Side-chain replacements in a nanobody modelled against a phasin domain-containing protein

The target is a phasin domain-containing protein from Halomonadaceae, and the sequence used may be one domain of it. The site lies on helices, where charged and polar side chains are interspersed with tyrosine, valine and methionine. The binder is a 119-residue nanobody, numbered sequentially along its chain rather than by an antibody scheme. All structures and binding effects described here are computed, and none has been measured.

Target sequence: MQDKMMDAFNTQTRQMFEPMRKMNSLMLNNMEKLTQYQLEAMKRYSQMGTERIRSATEIKDAESLRDFGTKQAEMMNELSQQMQEDARVMGEMSLQFKSEMEKLFSEAGQKMSEQATSAVKGEQPAKASSQSSRKN

Starting nanobody: QVQLQESGGGLVQAGGSLRLSCAASGIISSQNLLAWYRQTPGKQRERIAIIFFAGFTDYVDSVKGRFTISRDDAKNTMYLQMNSLIPEDTAVYYCNLLNLDGDDPGSFWGRGTQVTVSS

Predicted starting complex, target first:
């Protein structure tokens, strides 16, 4: 009896903390991935800016000034397009991270409900949470 | 350090198809973002397709419906299926791997493969 209750307590405690530890680990990993993506995007933008600064040092007459202005406009358009593309990618990463968190939370809730049902030993199951996790 | 090698480029008639392959020297993680870029002389390199975890793909408008990016992580390879090619698709195509994982994050590039579409 005493060993059985101690085992039940240890199992319940582990069941409580393991999902929380997994959620924290997943959140950290996803934040690191978002940060790394932002750093790589900022590296691309910085390299484009450095190239434009280098090109500015080559202005020496009206023709090279006009060429610089044309290339500057082209770079600004390309930068704007890349920022929009990067925003779409980071948005999708965020949605997929959110979906992973919701799945882990749902699995933890189902596991706890199954343990509660098993502990009652065949009594009518408690009503499980019916909340559907929808990503949209 | 991952090294990438493109293959499958070449000369093709307008309306034709090509399949580009990009082989990686290391293991491609399901958490890596894989992309194809292209560049014509005098222009900025353009990302035309991207694929990452959970199978999400995105394409620029000029190739939507004609190009398909895919990955085979077991073979450490990604692909670009190019259908209905037009002369404007003529460019050097580069594969790109963005590693967001662990202690060695970074962006890795292939050498590029020429695709030429004749009218």
């Amino acid at each position: 009896m005493q060993d059985k209750m101690m085992d039940a307590f240890n199992t319940q405690t582990r069941q409580m903390f393991e999902p929380m530890r997994k959620m924290n680990s997943l959140m950290l990993n996803n934040m690191e991935k978002l940060t790394q993506y932002q750093l790589e995007a900022m590296k691309r933008y910085s390299q484009m800016g450095t190239e434009r600064i280098r090109s500015a040092t080559e202005i020496k007459d009206a023709e090279s000034l006009r060429d610089f202005g044309t290339k500057q406009a082209e770079m600004m358009n390309e930068l704007s397009q890349q920022m929009q593309e990067d925003a779409r990618v980071m948005g999708e990463m965020s949605l997929q991270f959110k979906s992973e968190m919701e799945k882990l939370f749902s699995e933890a809730g189902q596991k706890m409900s199954e343990q509660a049902t098993s502990a009652v030993k065949g009594e009518q199951p408690a009503k499980a949470s019916s909340q559907s996790s929808r990503k949209n | 350090q991952v090294q990438l090698q493109e293959s499958g480029g070449g000369l093709v008639q307008a309306g034709g198809s090509l399949r580009l392959s990009c082989a990686a020297s290391g293991i491609i993680s399901s958490q890596n973002l894989l992309a194809w870029y292209r560049q014509t002389p005098g222009k900025q390199r353009e990302r035309i397709a991207i694929i990452f975890f959970a199978g999400f793909t995105d394409y620029v408008d000029s190739v939507k419906g004609r190009f398909t990016i895919s990955r085979d992580d077991a073979k450490n390879t990604m692909y670009l299926q190019m259908n209905s090619l037009i002369p404007e698709d003529t460019a050097v195509y580069y594969c790109n791997l963005l590693n967001l994982d662990g202690d060695d994050p970074g962006s890795f590039w292939g050498r590029g493969t020429q695709v030429t579409v004749s009218s």

In the starting model, CDR1 meets target K33 and Y37, CDR2 lies against target R88, V89, E92, M93, Q96 and F97, and CDR3 rests on target K33, Q36, Y37 and E40. Framework R47 forms a salt bridge with target D86. Every replacement is in the nanobody, and each step is built on and compared with the running best.

Step 1, S30D/F53T/G55D, is favored by the calculation. Binder F53 had packed on target Q96 and F97 and made a backbone hydrogen bond to Q96, whereas threonine only grazes Q96. D30 comes into slight contact with target K33, a complementary charge, and D55, like the glycine before it, finds no steady partner. Binder F56 gains packing on target V89, while binder Q44 leaves target E78. No single replacement can be credited, and all three enter the running best.

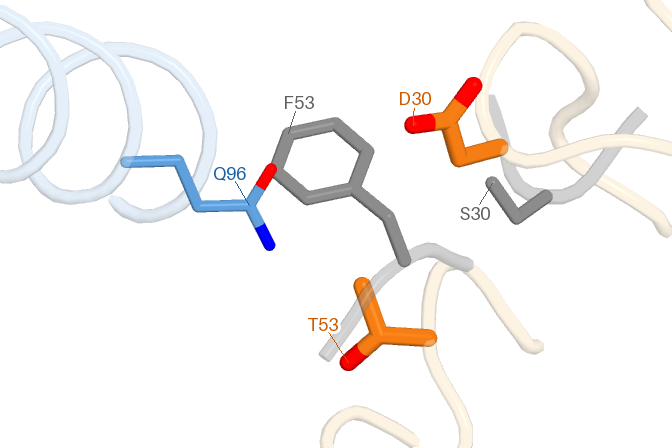
F53T and S30D near target Q96, with the old binder laid onto the new pose; old side chains are gray, new ones orange and target residues blue. Dashes in these pictures mark polar contacts in a single prediction; the description keeps to bonds found in a majority of the models.

Step 2, L100Y, gives a poorer predicted binder. The CDR3 leucine packs on target K33, Q36 and Y37. Tyrosine keeps K33 and Q36 but exchanges Y37 for E32. Binder L33 and L98 pick up target M93 and Q36, respectively, while binder F56 loses target V89. The long, flat ring probably fits beside Y37 less well than a branched aliphatic group, and leucine stays.

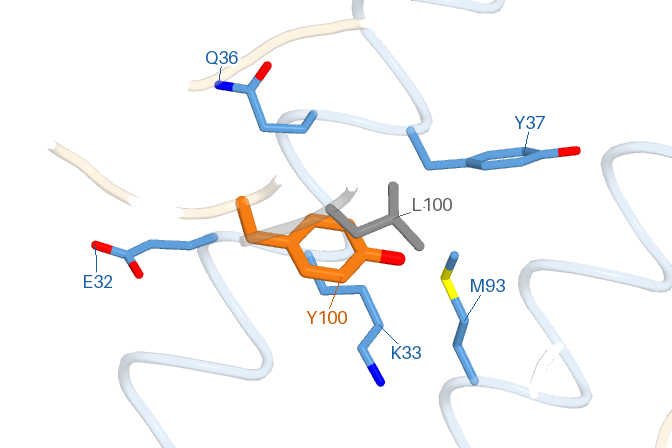
L100Y with target E32, K33, Q36, Y37 and M93.

In step 3, T53A/F56P/L100F is strongly disfavored. The variant cannot be placed reliably on the target, so its contacts are unknown. It removes the binder F56 ring from target R88, V89 and E92, constrains the CDR2 backbone with proline and again puts a ring at position 100. Any of these could matter more than trimming the lightly engaged T53, but their effects are not separated.

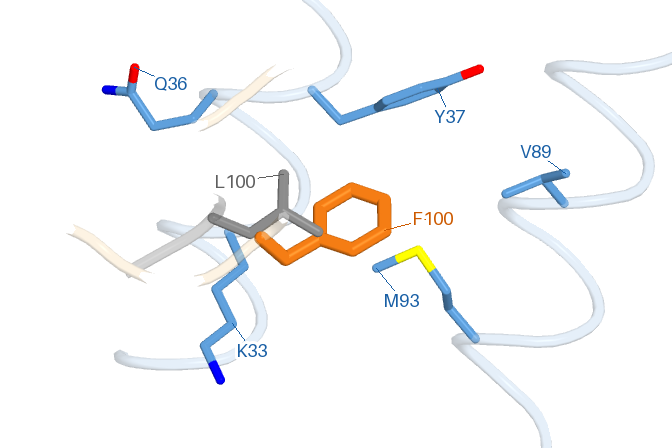
L100F with target K33, Q36, Y37, V89 and M93.

Step 4, D30E/D58P/L98M, is predicted to diminish binding sharply. Binder E30 makes a backbone hydrogen bond to target K33, and M98 packs on target Y37 and E40 as leucine did. P58 gives up the salt bridge to target R88 and lies against target E92. Binder F56 gains target M93, and binder Y59 gains a backbone hydrogen bond to R88. These contacts do not account for so large a decline; proline may strain the strand at the end of CDR2.

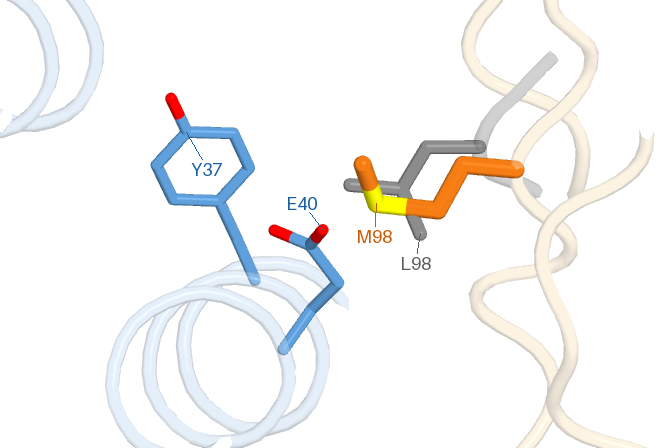
L98M with target Y37 and E40.

Step 5, I50F/Y59R/P105I, yields a much poorer predicted binder, with no dependable pose. In the running best, binder I50 and Y59 only brush target V89 and E85, respectively, and binder P105 packs on target Q36. A ring at 50 may crowd the interface, and losing proline may loosen CDR3, although neither idea is tested alone.

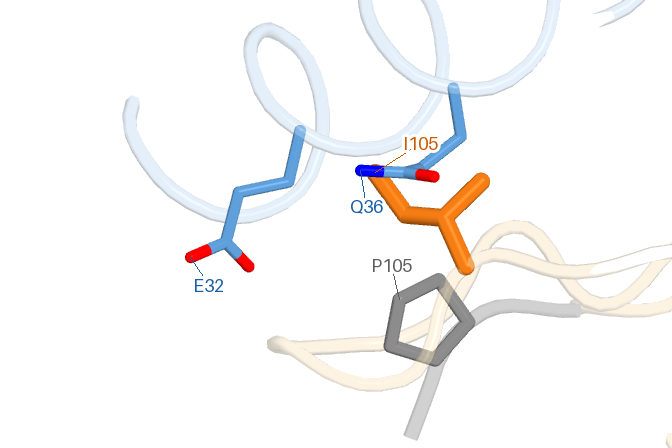
P105I with target E32 and Q36, the variant laid onto the earlier design's pose.

In step 6, Q31I/F56H/G102K is predicted to be tolerated, with essentially no change. The pose shifts. Binder position 31 trades a hydrogen bond to target N29 for packing on K33, H56 moves from target R88, V89 and E92 to Q96, and K102 packs on target E32 and Q36, where glycine only skimmed E32. Binder R47 loses its salt bridge to target D86 but also escapes the like charge of target R44, while binder D58 nears the like charge of target E92. Gains and losses may cancel, and the running best is unchanged.

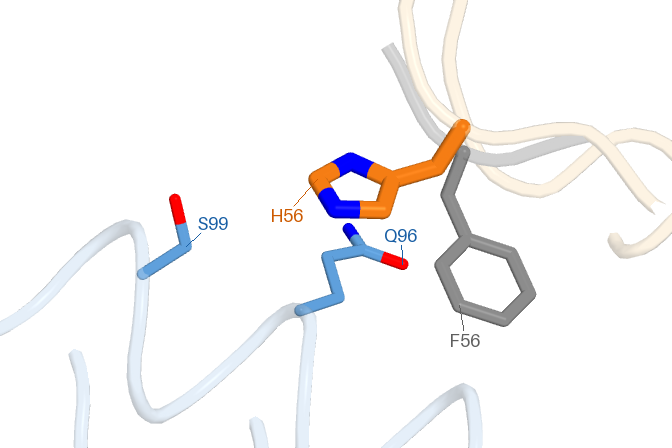
F56H with target Q96 and S99, the old binder laid onto the new pose.

Step 7, P105L, is predicted to be damaging. Leucine keeps proline's packing on target Q36 and also reaches target L39, and binder G42 gains a backbone hydrogen bond to target K71. However, binder L100 loses its packing on target K33. Proline may help hold CDR3 in the shape that seats L100, which would be worth more than the added hydrophobic contact.

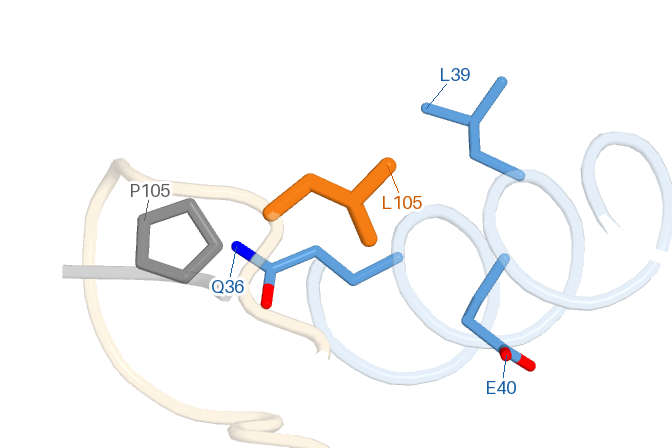
P105L with target Q36, L39 and E40.

The calculation disfavors step 8, D30W/I50V/P105A. Binder W30 and V50 remain in marginal contact with target K33 and V89, respectively, and A105 still packs on target Q36. With so little change, the contacts leave the result unexplained. It is compatible with a structural role for proline, but the charge removed at 30 or the smaller side chain at 50 could also contribute.

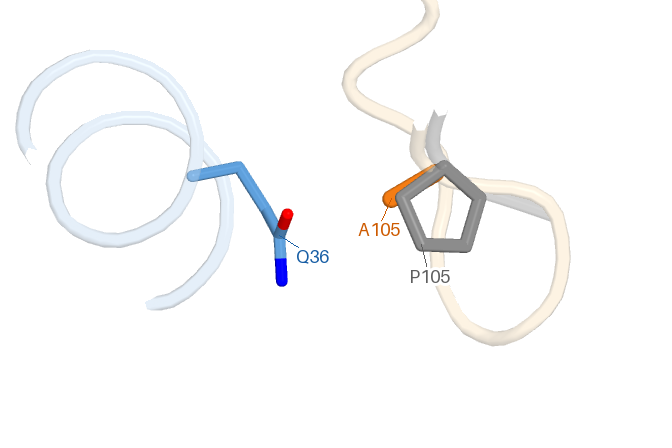
P105A with target Q36.

Step 9, Q31Y/F52K/L98M, is predicted to be highly damaging, and no reliable complex emerges. Binder Q31 had hydrogen-bonded to target N29, F52 had packed on target E92, M93 and Q96, and L98 on target Y37 and E40. Lysine at 52 could in principle pair with E92, but it lacks a broad face to lay over methionine. The combination leaves its share of the loss uncertain.

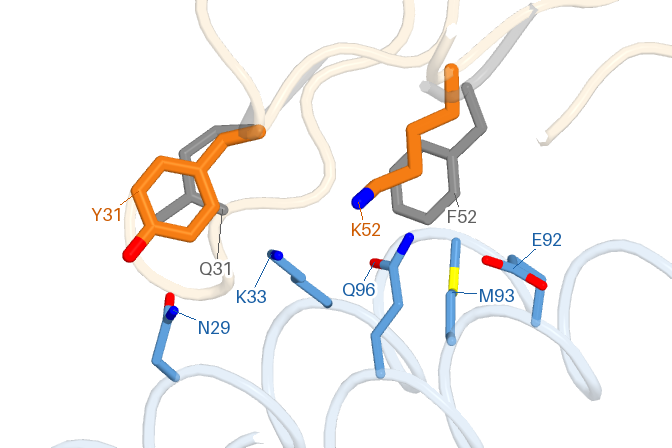
F52K and Q31Y with target N29, K33, E92, M93 and Q96, the variant laid onto the earlier design's pose.

Step 10, L100Q, is strongly disfavored by the calculation. This replacement alone leaves the model without a settled pose. Glutamine is close to leucine in size, but its polar amide is costly to bury against target Y37 and the aliphatic parts of K33 and Q36. Together with step 2, this suggests that the position needs both nonpolar character and a compact shape.

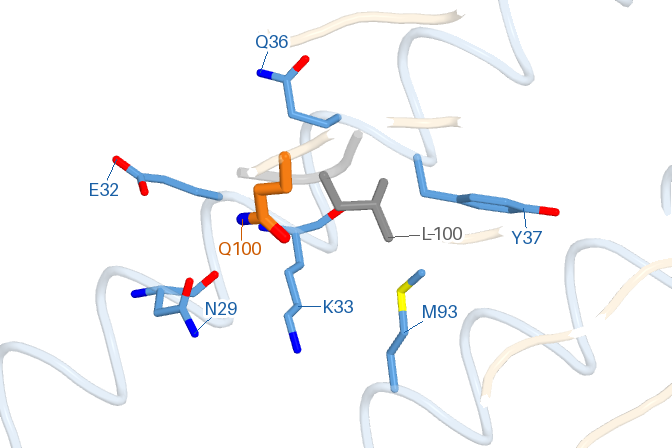
L100Q with target N29, E32, K33, Q36, Y37 and M93, the variant laid onto the earlier design's pose.

In step 11, F52S is predicted to diminish binding greatly. Again a single replacement leaves the placement unresolved. Serine is too short to cover target E92, M93 and Q96 as phenylalanine does, so the ring appears to be a main anchor of CDR2.

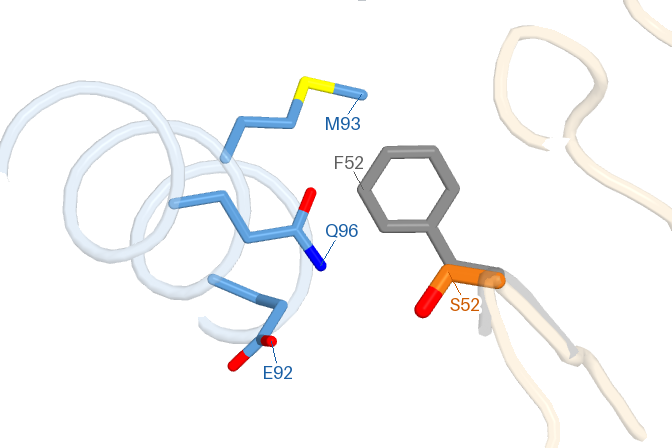
F52S with target E92, M93 and Q96, the variant laid onto the earlier design's pose.

Step 12, F56N, makes a poorer predicted binder. Phenylalanine spans target R88, V89 and E92, while asparagine makes only glancing contact with E92 and Q96. Binder F52 picks up target V89, and binder D30 gains a backbone hydrogen bond to target K33, apparently without making up the loss. A ring seems useful here, although histidine was tolerated alongside other changes in step 6.

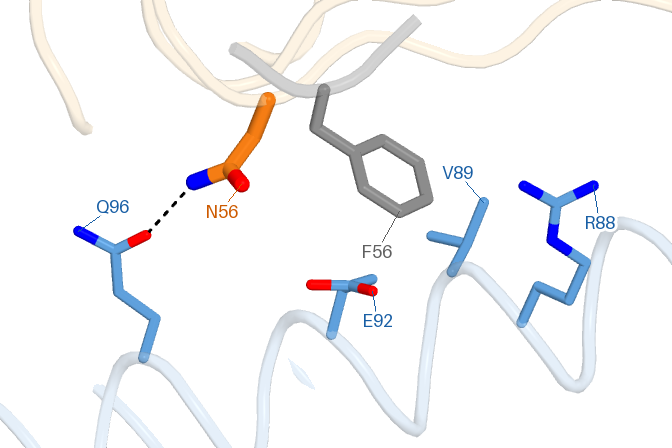
F56N with target R88, V89, E92 and Q96.

Step 13, L33V/D58L/L98Y, is heavily disfavored and gives no trustworthy pose. It shortens binder L33, which packs on target Y37 and V89, removes the charge that pairs with target R88, and enlarges the side chain facing target Y37 and E40. Disturbed packing on Y37 is a plausible cause, but no replacement is isolated.

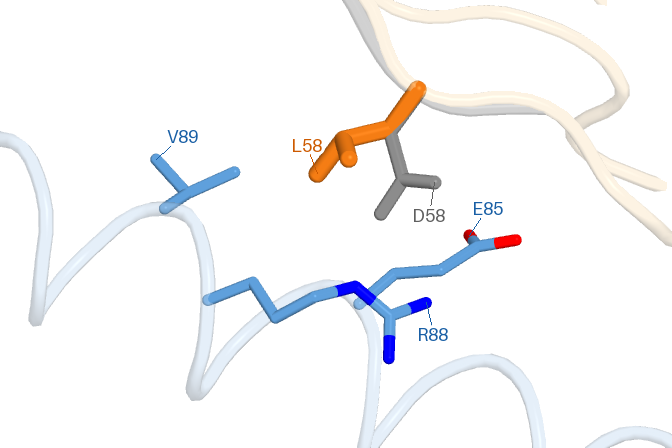
D58L with target E85, R88 and V89, the variant laid onto the earlier design's pose.

Step 14, F52Y, is predicted to boost binding. Tyrosine keeps the packing on target E92 and M93, no longer packs on Q96, and adds a hydrogen bond to target K33. The likely benefit is a polar tip that reaches another stretch of the target while the ring stays in place. Serine offered a hydroxyl with neither the ring nor the reach. Y52 joins the running best.

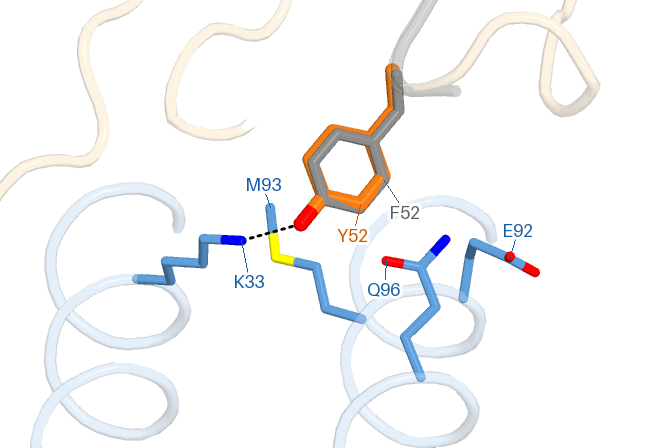
F52Y with target K33, E92, M93 and Q96.

In step 15, Y59E is predicted to be neutral. Both side chains make only slight contact with target E85, so the new negative charge probably remains exposed to solvent, where it matters little. Tyrosine is retained.

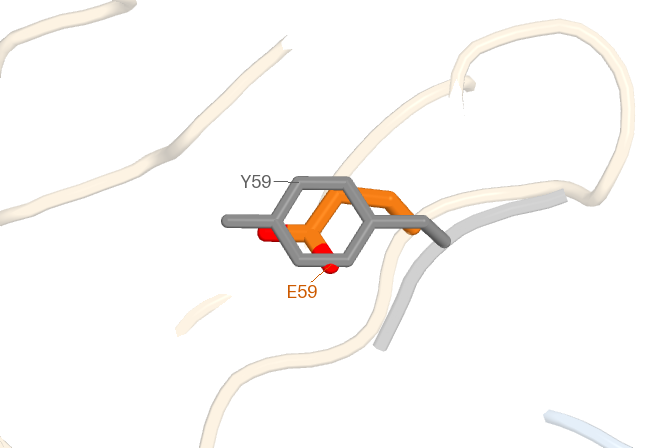
Y59E, with no target residue close enough to be drawn.

Step 16, L98V, is predicted to be advantageous. Valine keeps leucine's packing on target E40 but no longer packs on Y37, and binder L100 loses contact with target M93. In the framework, binder Q44 regains target E78 and binder R47 forms a hydrogen bond to the backbone of target Q82. The shorter side chain may let the nanobody settle more closely against the helices. V98 is carried forward.

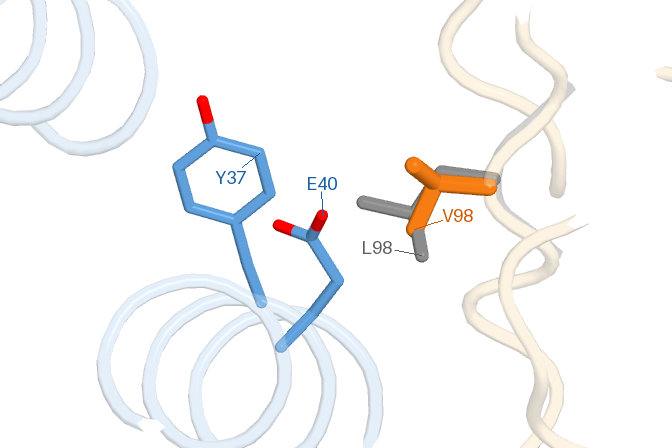
L98V with target Y37 and E40.

Step 17, D58S, leaves predicted binding about the same. The salt bridge to target R88 disappears, and serine only brushes target E85 and R88. The ion pair evidently adds little in this design, perhaps because water competes for it, so its loss is a doubtful explanation for steps 4 and 13. Aspartate is kept.

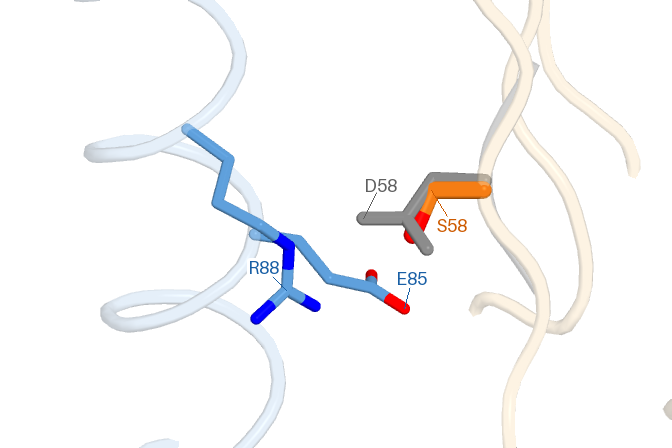
D58S with target E85 and R88.

The best design overall is that of step 16, S30D/F52Y/F53T/G55D/L98V. It is a far better predicted binder than the starting nanobody, although its interface is modelled with only moderate confidence.

Final nanobody: QVQLQESGGGLVQAGGSLRLSCAASGIISDQNLLAWYRQTPGKQRERIAIIYTADFTDYVDSVKGRFTISRDDAKNTMYLQMNSLIPEDTAVYYCNLVNLDGDDPGSFWGRGTQVTVSS

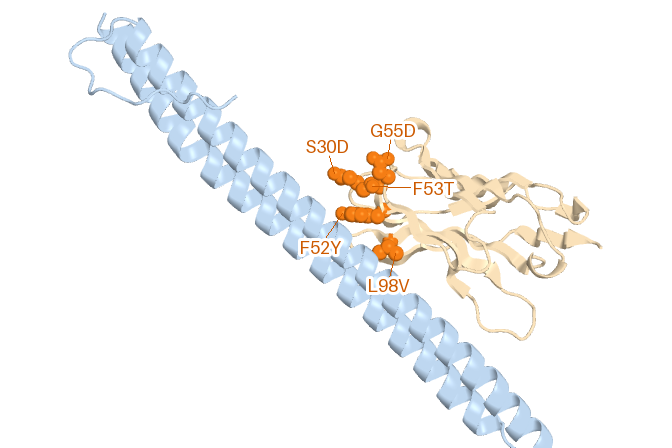
The whole final complex, with the target pale blue, the binder pale orange and the side chains that differ from the start as orange spheres.

For this target, the predictions favor an interface carried chiefly by binder positions 52 and 100. Position 52 needs an aromatic ring over target E92 and M93, preferably tyrosine, which also hydrogen-bonds to target K33. Position 100 favors leucine against target K33, Q36 and Y37. Supporting them are phenylalanine at 56 across target R88, V89 and E92, a compact valine at 98 beside target E40, and proline at 105 on target Q36. Binder D30, T53 and D55 are favored only as a set. Binder L33 on target Y37 and V89, and binder R47 paired with target E85 and D86, also lie in the final interface, but neither was replaced alone. Positions 58 and 59 have some latitude, tolerating serine and glutamate, respectively.

The predictions argue against small polar side chains at 52 or 56, glutamine or tyrosine at 100, and leucine at 105. Proline at 56 or 58 and methionine or tyrosine at 98 appear only in strongly disfavored combinations and remain suspect. Although the site is rich in charge, the calculation appears to reward well-fitted nonpolar packing more consistently than extra contacts or an exposed salt bridge.